# Reading the interface of a minibinder against a dodecin domain protein

The target is the dodecin domain-containing protein from Actinomycetes bacterium.

Target sequence: MQYGYDVTGSSADEIAVAAADGARAFAGDTWQVDDVRIVVSAQARTTEGRVLSYLGECTARLSPAPNVDDPTDA

Starting minibinder: PPRYKLVIDGEEPGKIVEGLHIILYDADDKEKKNPLFVFELDKIKVKNVRVSIDGNNLIIDYTYVGELDIDTEVIINLDDELARIIRRFLQ

Predicted complex (target, then binder):
């Protein structure tokens, strides 16, 4: 299963954290997160060379959590 | 036009680095106090960093190393002046 979501942040560090947190929050106990892919966009100009905000378009790949399908592993 | 320097950390396949810095500055600014462009990762471990440019888009590809695999592509649209300067280093 794939779950798409957006994150924002003031640094690429914050984007990575937000992406992981968003996938885990959606997954809960029902899913396990197999991986996350992010495409991050921003703009920079000569008058301000530091990027002030980032938009991350995230896709999490999910599979059923083990204890949902096999209660003996719980 | 002033001479510029571009610094890129961590662009080596297979190695995990803690933090990534891409900084454009005037060569006379030895302490890097007045950078013209900055992209920084300070708090995360990354691997397989690749930096390229396509037109005015600076493209930074890496994998965030943590409990989850996070494949990341950062696309920063540069104005014409920044793009012209940075292309000289990446092409």
């Amino acid at each position: 299963m794939q779950y798409g979501y957006d994150v924002t942040g003031s640094s690429a560090d914050e984007i990575a954290v937000a992406a992981a947190d968003g996938a885990r929050a959606f997954a809960g106990d029902t899913w396990q997160v197999d991986d996350v892919r992010i495409v991050v966009s921003a703009q920079a100009r000569t008058t301000e060379g530091r990027v002030l905000s980032y938009l991350g378009e995230c896709t999490a790949r999910l599979s059923p959590a083990p204890n949902v399908d096999d209660p003996t592993d719980a | 036009p002033p001479r510029y320097k571009l610094v890129i950390d961590g662009e080596e396949p297979g190695k995990i680095v803690e933090g990534l810095h891409i900084i454009l500055y005037d060569a006379d600014d030895k302490e890097k106090k007045n950078p013209l462009f900055v992209f920084e990762l300070d708090k995360i471990k990354v691997k397989n960093v690749r930096v390229s440019i396509d037109g005015n888009n600076l493209i930074i590809d890496y994998t965030y190393v943590g409990e989850l695999d996070i494949d990341t592509e950062v696309i920063i649209n540069l104005d014409d002046e920044l793009a012209r300067i940075i292309r000289r280093f990446l092409q």

Every structure here, and every verdict on whether binding rises, falls or holds, is computed rather than measured.

## Beside the target's helix

Round 1. Is predicted binding preserved, improved or reduced after the binder substitutions L41→Y and Y64→R?

Result: Greatly reduced, so the starting design remains the current lead. L41 rests against the target's helical A12. Tyrosine keeps that contact, hydrogen-bonds to the A12 backbone and reaches target D13. However, R64 only grazes target A16, where Y64 sat snugly, and binder I76 and D79 lose contacts farther away. Either substitution could be responsible.

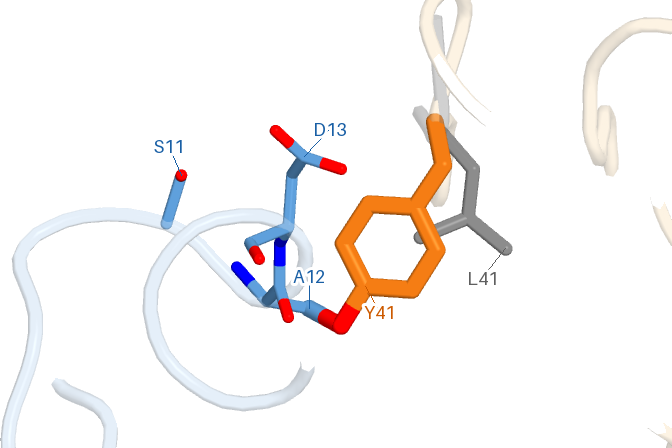
L41→Y near target S11, A12 and D13, with the old side chain gray, the new one orange and target residues blue. The close-ups each come from a single predicted structure, whose polar contacts are dashed; the text goes by what most predictions agree on, which may be fewer bonds.

Round 2. Do L41→K and E67→Y make this a better binder in the prediction?

Result: No, a far worse one. K41 forms a salt bridge with target D13, while Y67 trades the bridge to target R24 for packing against A20 and R24 and a hydrogen bond to D21. These plausible contacts do not explain the drop.

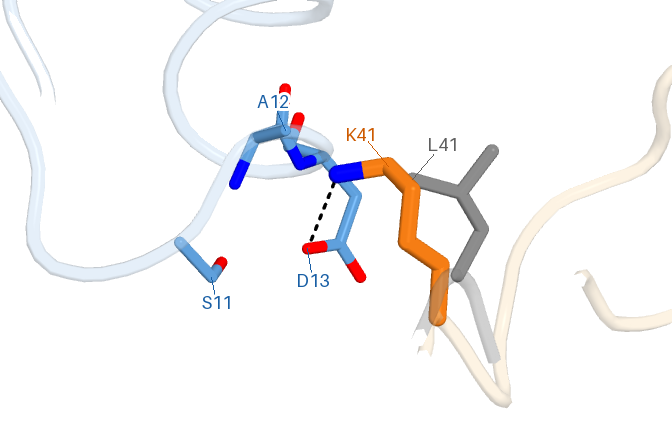
L41→K beside target S11, A12 and D13.

## The paired strands and the neighboring loop

Round 3. Does computed binding go down after I75→M and N77→Y?

Result: No, it stays about level, and neither is kept. Both positions lie on binder strand 6, which pairs with a target strand. Their hydrogen bonds to target V40, A42 and A44 use backbone atoms and survive the new side chains, which probably explains the tolerance.

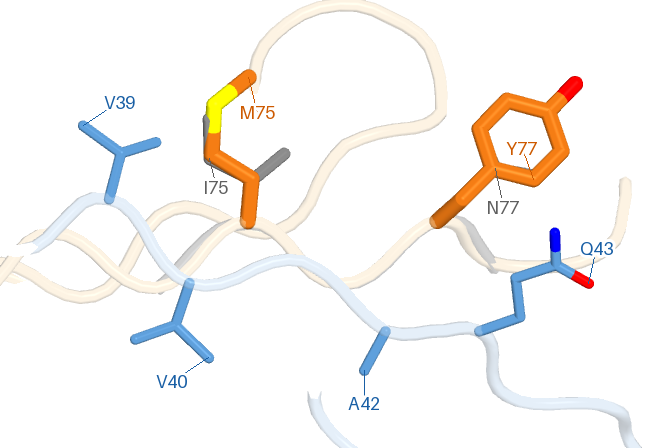
I75→M and N77→Y with target V39, V40, A42 and Q43.

Round 4. Is modelled binding preserved in the variant with V38→S and T72→V?

Result: No, it is reduced. On binder strand 3, S38 keeps the backbone bond to target G49 but loses valine's packing against R50. On strand 6, V72 settles against target I38, which threonine only brushed. The lost loop contact seems the likelier cause, though the two effects cannot be separated.

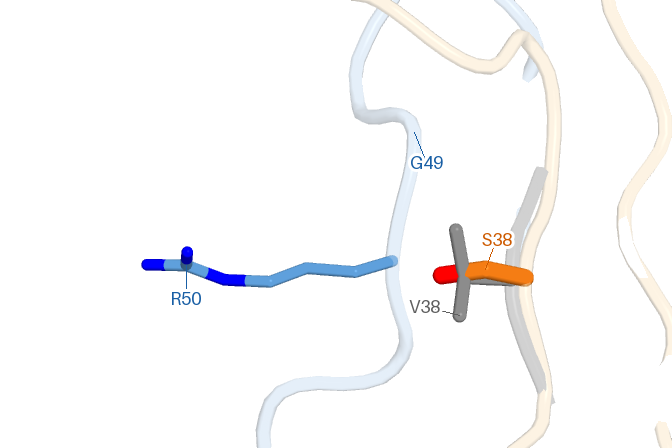
V38→S next to target G49 and R50.

Round 5. Going by predicted binding, would you regret ordering E40→R with E73→F?

Result: Not really; it is essentially unchanged, and the current lead stays. R40 gives up the salt bridge to target R50, while F73 keeps the backbone bonds to target I38 and V40. The bridge appears dispensable, unless phenylalanine offsets its loss.

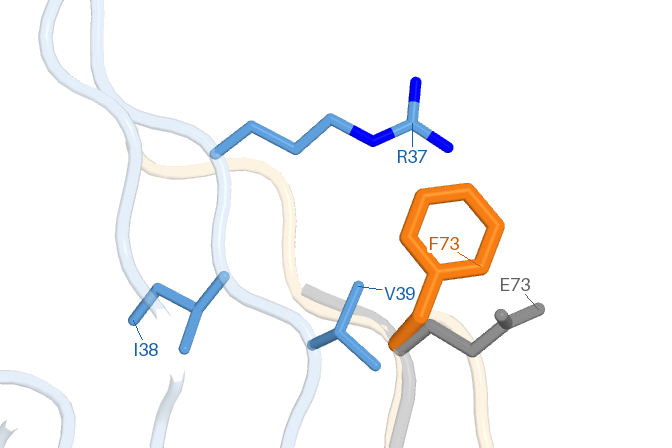
E73→F alongside target R37, I38 and V39.

Round 6. Does the pair E40→H and I76→V favor or disfavor binding?

Result: It is predicted to disfavor binding. H40 loses the bridge to target R50. I76 touches target A42, Q43 and V51, whereas valine, one carbon smaller, reaches only A42. Since losing the bridge is tolerated in round 5, thinner packing at 76 is the stronger suspect.

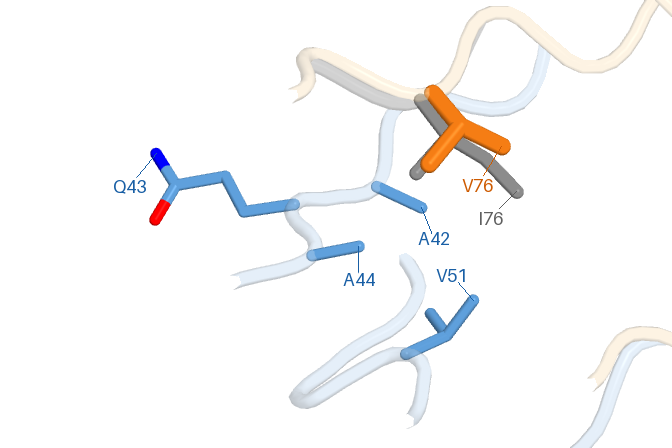
I76→V among target A42, Q43, A44 and V51.

Round 7. Is computed binding preserved, improved or reduced following L78→M and L82→I?

Result: Reduced. Binder position 78 hardly meets target A44 with either side chain. L82, on the binder's helix, lies across target A44, R45 and T46, but isoleucine retains only T46, and binder E81 loses its own contact there. Branching closer to the backbone may make isoleucine a poorer fit for this surface.

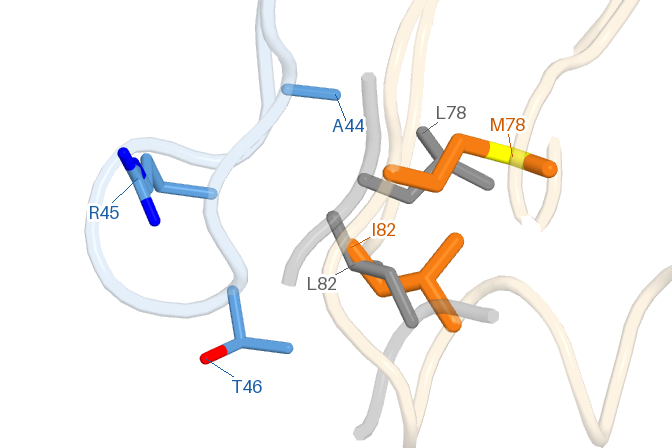
L82→I and L78→M with target A44, R45 and T46.

Round 8. Should we expect V38→I and I76→E to make a better binder?

Result: No, the prediction is for a far worse one. The variant cannot be placed reliably on the target, so its contacts are unknown. In the current lead, V38 meets target G49 and R50, and I76 occupies the largely nonpolar patch of target A42, Q43 and V51. Burying a charge there could be costly, although I38 may also contribute.

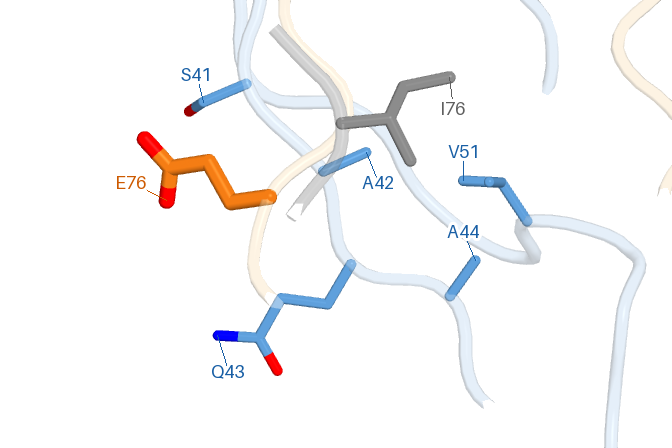
I76→E, with the variant laid onto the earlier design's pose, near target S41, A42, Q43, A44 and V51.

## Across the target's strand and helix

Round 9. After I70→E and I75→S, does predicted binding fall?

Result: Yes, it falls. I70 nestles against target V36 and I38, but glutamate instead meets V33 and forms a salt bridge with R24. The binder shifts and the strand pairing slips, so S75 bonds to target I38 and V40 rather than V40 and A42. Nonpolar packing at 70 may help hold the strands in register, though serine could share the blame.

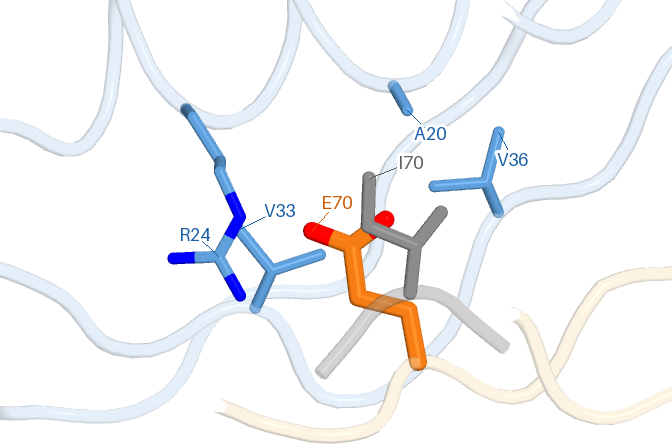
I70→E, with the old binder laid onto the new pose, near target A20, R24, V33 and V36.

Round 10. Does modelled binding survive L41→F and E67→Q?

Result: Yes, it is essentially preserved, and the current lead stands. F41 touches target A12 as leucine does, although binder F39 loses its contact there. Q67 only skims target R24, so this salt bridge also looks optional. Set beside rounds 1 and 2, this hints that 41 accepts bulk more readily than polarity, but each variant carries a second substitution.

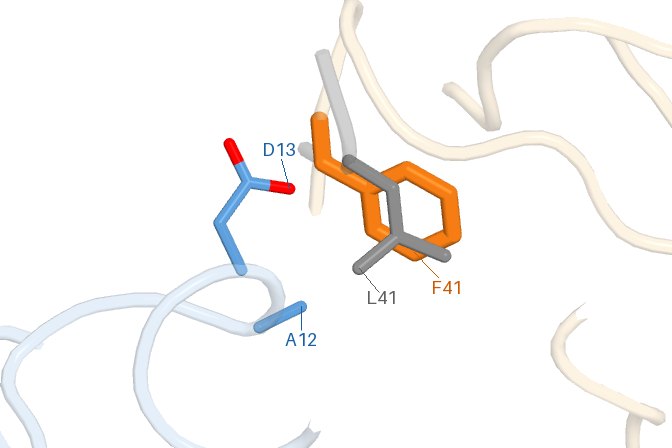
L41→F beside target A12 and D13.

Round 11. Would the prediction give you cause to regret ordering D69→I with I75→Y?

Result: No, computed binding improves, and this variant becomes the current lead. I69 keeps the backbone bond to target V36 while shedding a negative charge. Y75 keeps its bonds to target V40 and A42 and adds packing against V39. The broad ring plausibly covers surface that isoleucine, methionine and serine miss, but the gain belongs to the pair.

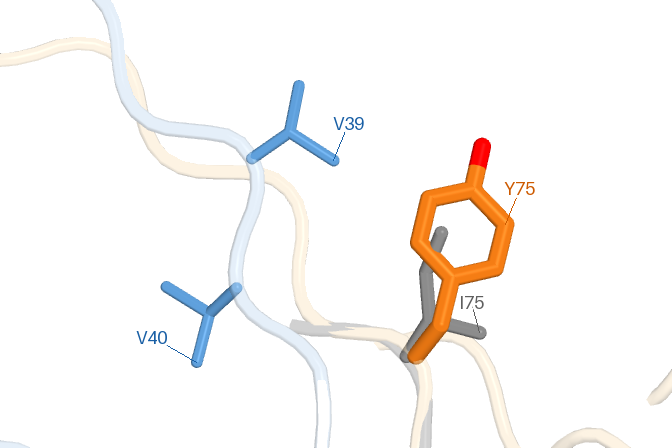
I75→Y with target V39 and V40.

## Where the target's strand meets its loop

Round 12. Do V38→K and I76→D work for or against binding?

Result: Strongly against it, as predicted relative to the new lead. K38 loses the backbone bond to target G49. D76 leaves target A42 and Q43 for a salt bridge with R45, the binder moves, and its F37 and F39 come away from target A44 and Y54. As in round 8, an acid at 76 looks poorly suited, but again position 38 changes too.

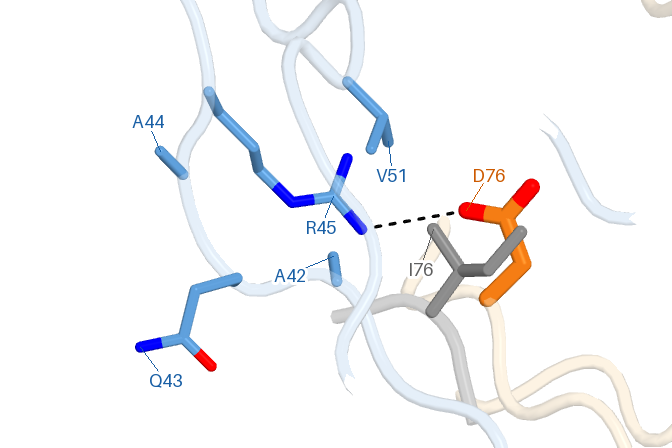
I76→D near target A42, Q43, A44, R45 and V51.

Round 13. With F39→M and D79→E, is expected binding preserved, improved or reduced?

Result: Sharply reduced. D79 hydrogen-bonds to the target's A44 backbone and to T46, and the longer glutamate swaps this network for a salt bridge to R45. M39 scarcely reaches target Y54, whereas phenylalanine contacts both Y54 and A12. Binder N77 also loses its backbone bond to target A42. Both substitutions may hurt, since conserving charge or hydrophobicity does not conserve shape.

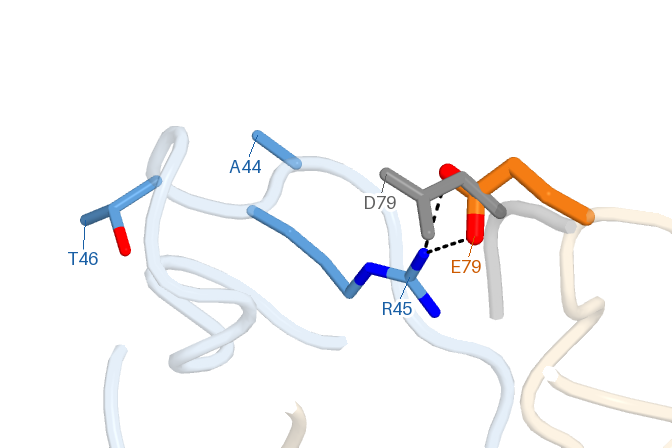
D79→E beside target A44, R45 and T46.

Round 14. Do F37→V and I44→V yield a better predicted binder?

Result: No, it is about the same, and neither is carried forward. V37 loses phenylalanine's contact with target A44 and merely grazes G49. Binder position 44, in a loop, makes only glancing contact with the target's helix either way. Both positions seem peripheral.

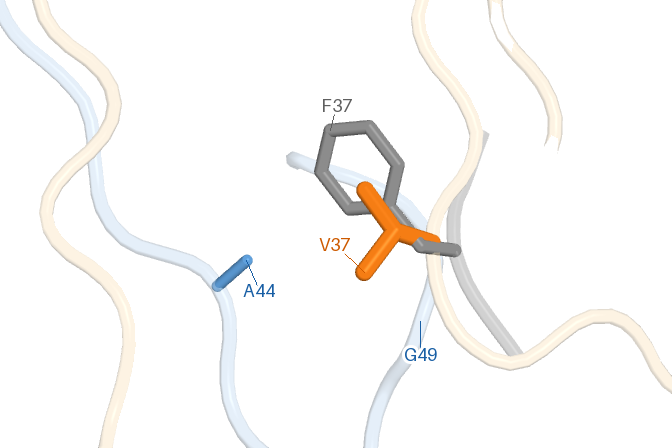
F37→V with target A44 and G49.

## Around target D35 and its neighbors

Round 15. Does computed binding drop with L68→I and E81→G?

Result: Yes, it drops. I68 keeps leucine's contacts with target A20, R24 and V33 and adds D35 and V36. However, G81 no longer touches target T46, and binder Y75 and N77 lose their backbone bonds to target A42. Flexible glycine may loosen the binder's helix, or I68 may nudge the strand pairing.

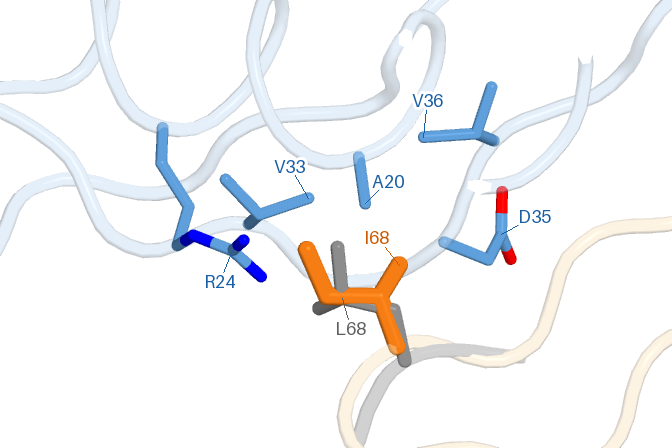
L68→I among target A20, R24, V33, D35 and V36.

Round 16. Is predicted binding preserved in the variant with D71→Y and T72→I?

Result: Preserved and improved, so both substitutions are kept. Y71 retains the backbone bonds to target V36 and I38 and now lies against D35 and R37. I72 presses on target I38, which threonine hardly reaches. Added packing over an intact strand pairing is a plausible explanation. Neither substitution earns sole credit, and the similar V72 contact in round 4 does not rescue that variant.

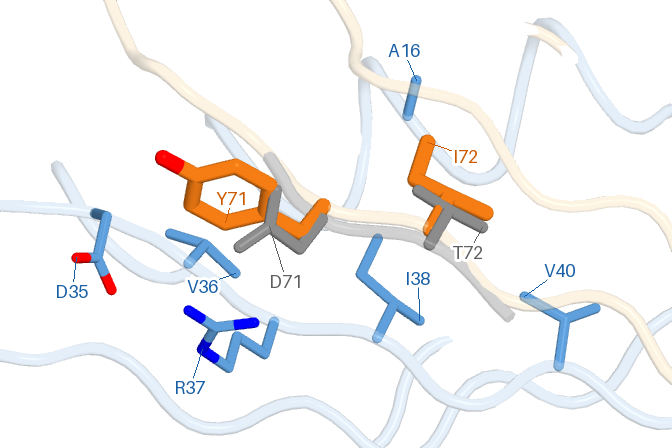
D71→Y and T72→I with target A16, D35, V36, R37, I38 and V40.

## The whole interface

The best design overall carries D69→I, D71→Y, T72→I and I75→Y, all on strand 6. It is predicted to bind far better than the starting design, with a confidently modelled interface.

Final sequence: PPRYKLVIDGEEPGKIVEGLHIILYDADDKEKKNPLFVFELDKIKVKNVRVSIDGNNLIIDYTYVGELIIYIEVYINLDDELARIIRRFLQ

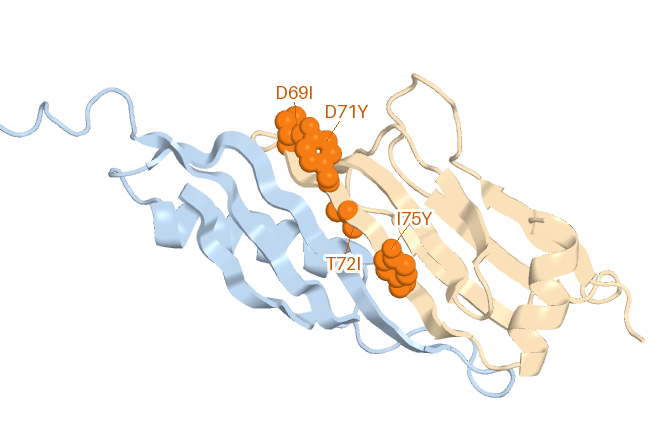
The whole final complex, with the target pale blue, the binder pale orange and side chains that differ from the start as orange spheres.

The predictions favor a binder whose residues 69 to 79 pair, backbone to backbone, with the target from V36 to A44. Along that strand they favor nonpolar and aromatic side chains, with the gains seen only in pairs: I69 with Y75, whose ring covers target V39, and Y71 over target D35 and R37 with I72 against I38.

They also favor keeping binder I70 against target V36 and I38, and a full-sized isoleucine at 76. Near the target's loop, the short D79 supplies hydrogen bonds, while V38, F39, E81 and L82 provide packing. Binder positions 37, 40, 44, 73 and 77 appear more forgiving, and F41 with Q67 is tolerated.

Because substitutions come in pairs, the warnings are inferences: avoid acids at binder positions 70 and 76, polar groups at 41, glycine at 81, and seemingly conservative swaps at 39, 76, 79 and 82. On this target, the predictions favor close packing and intact strand pairing over a new salt bridge.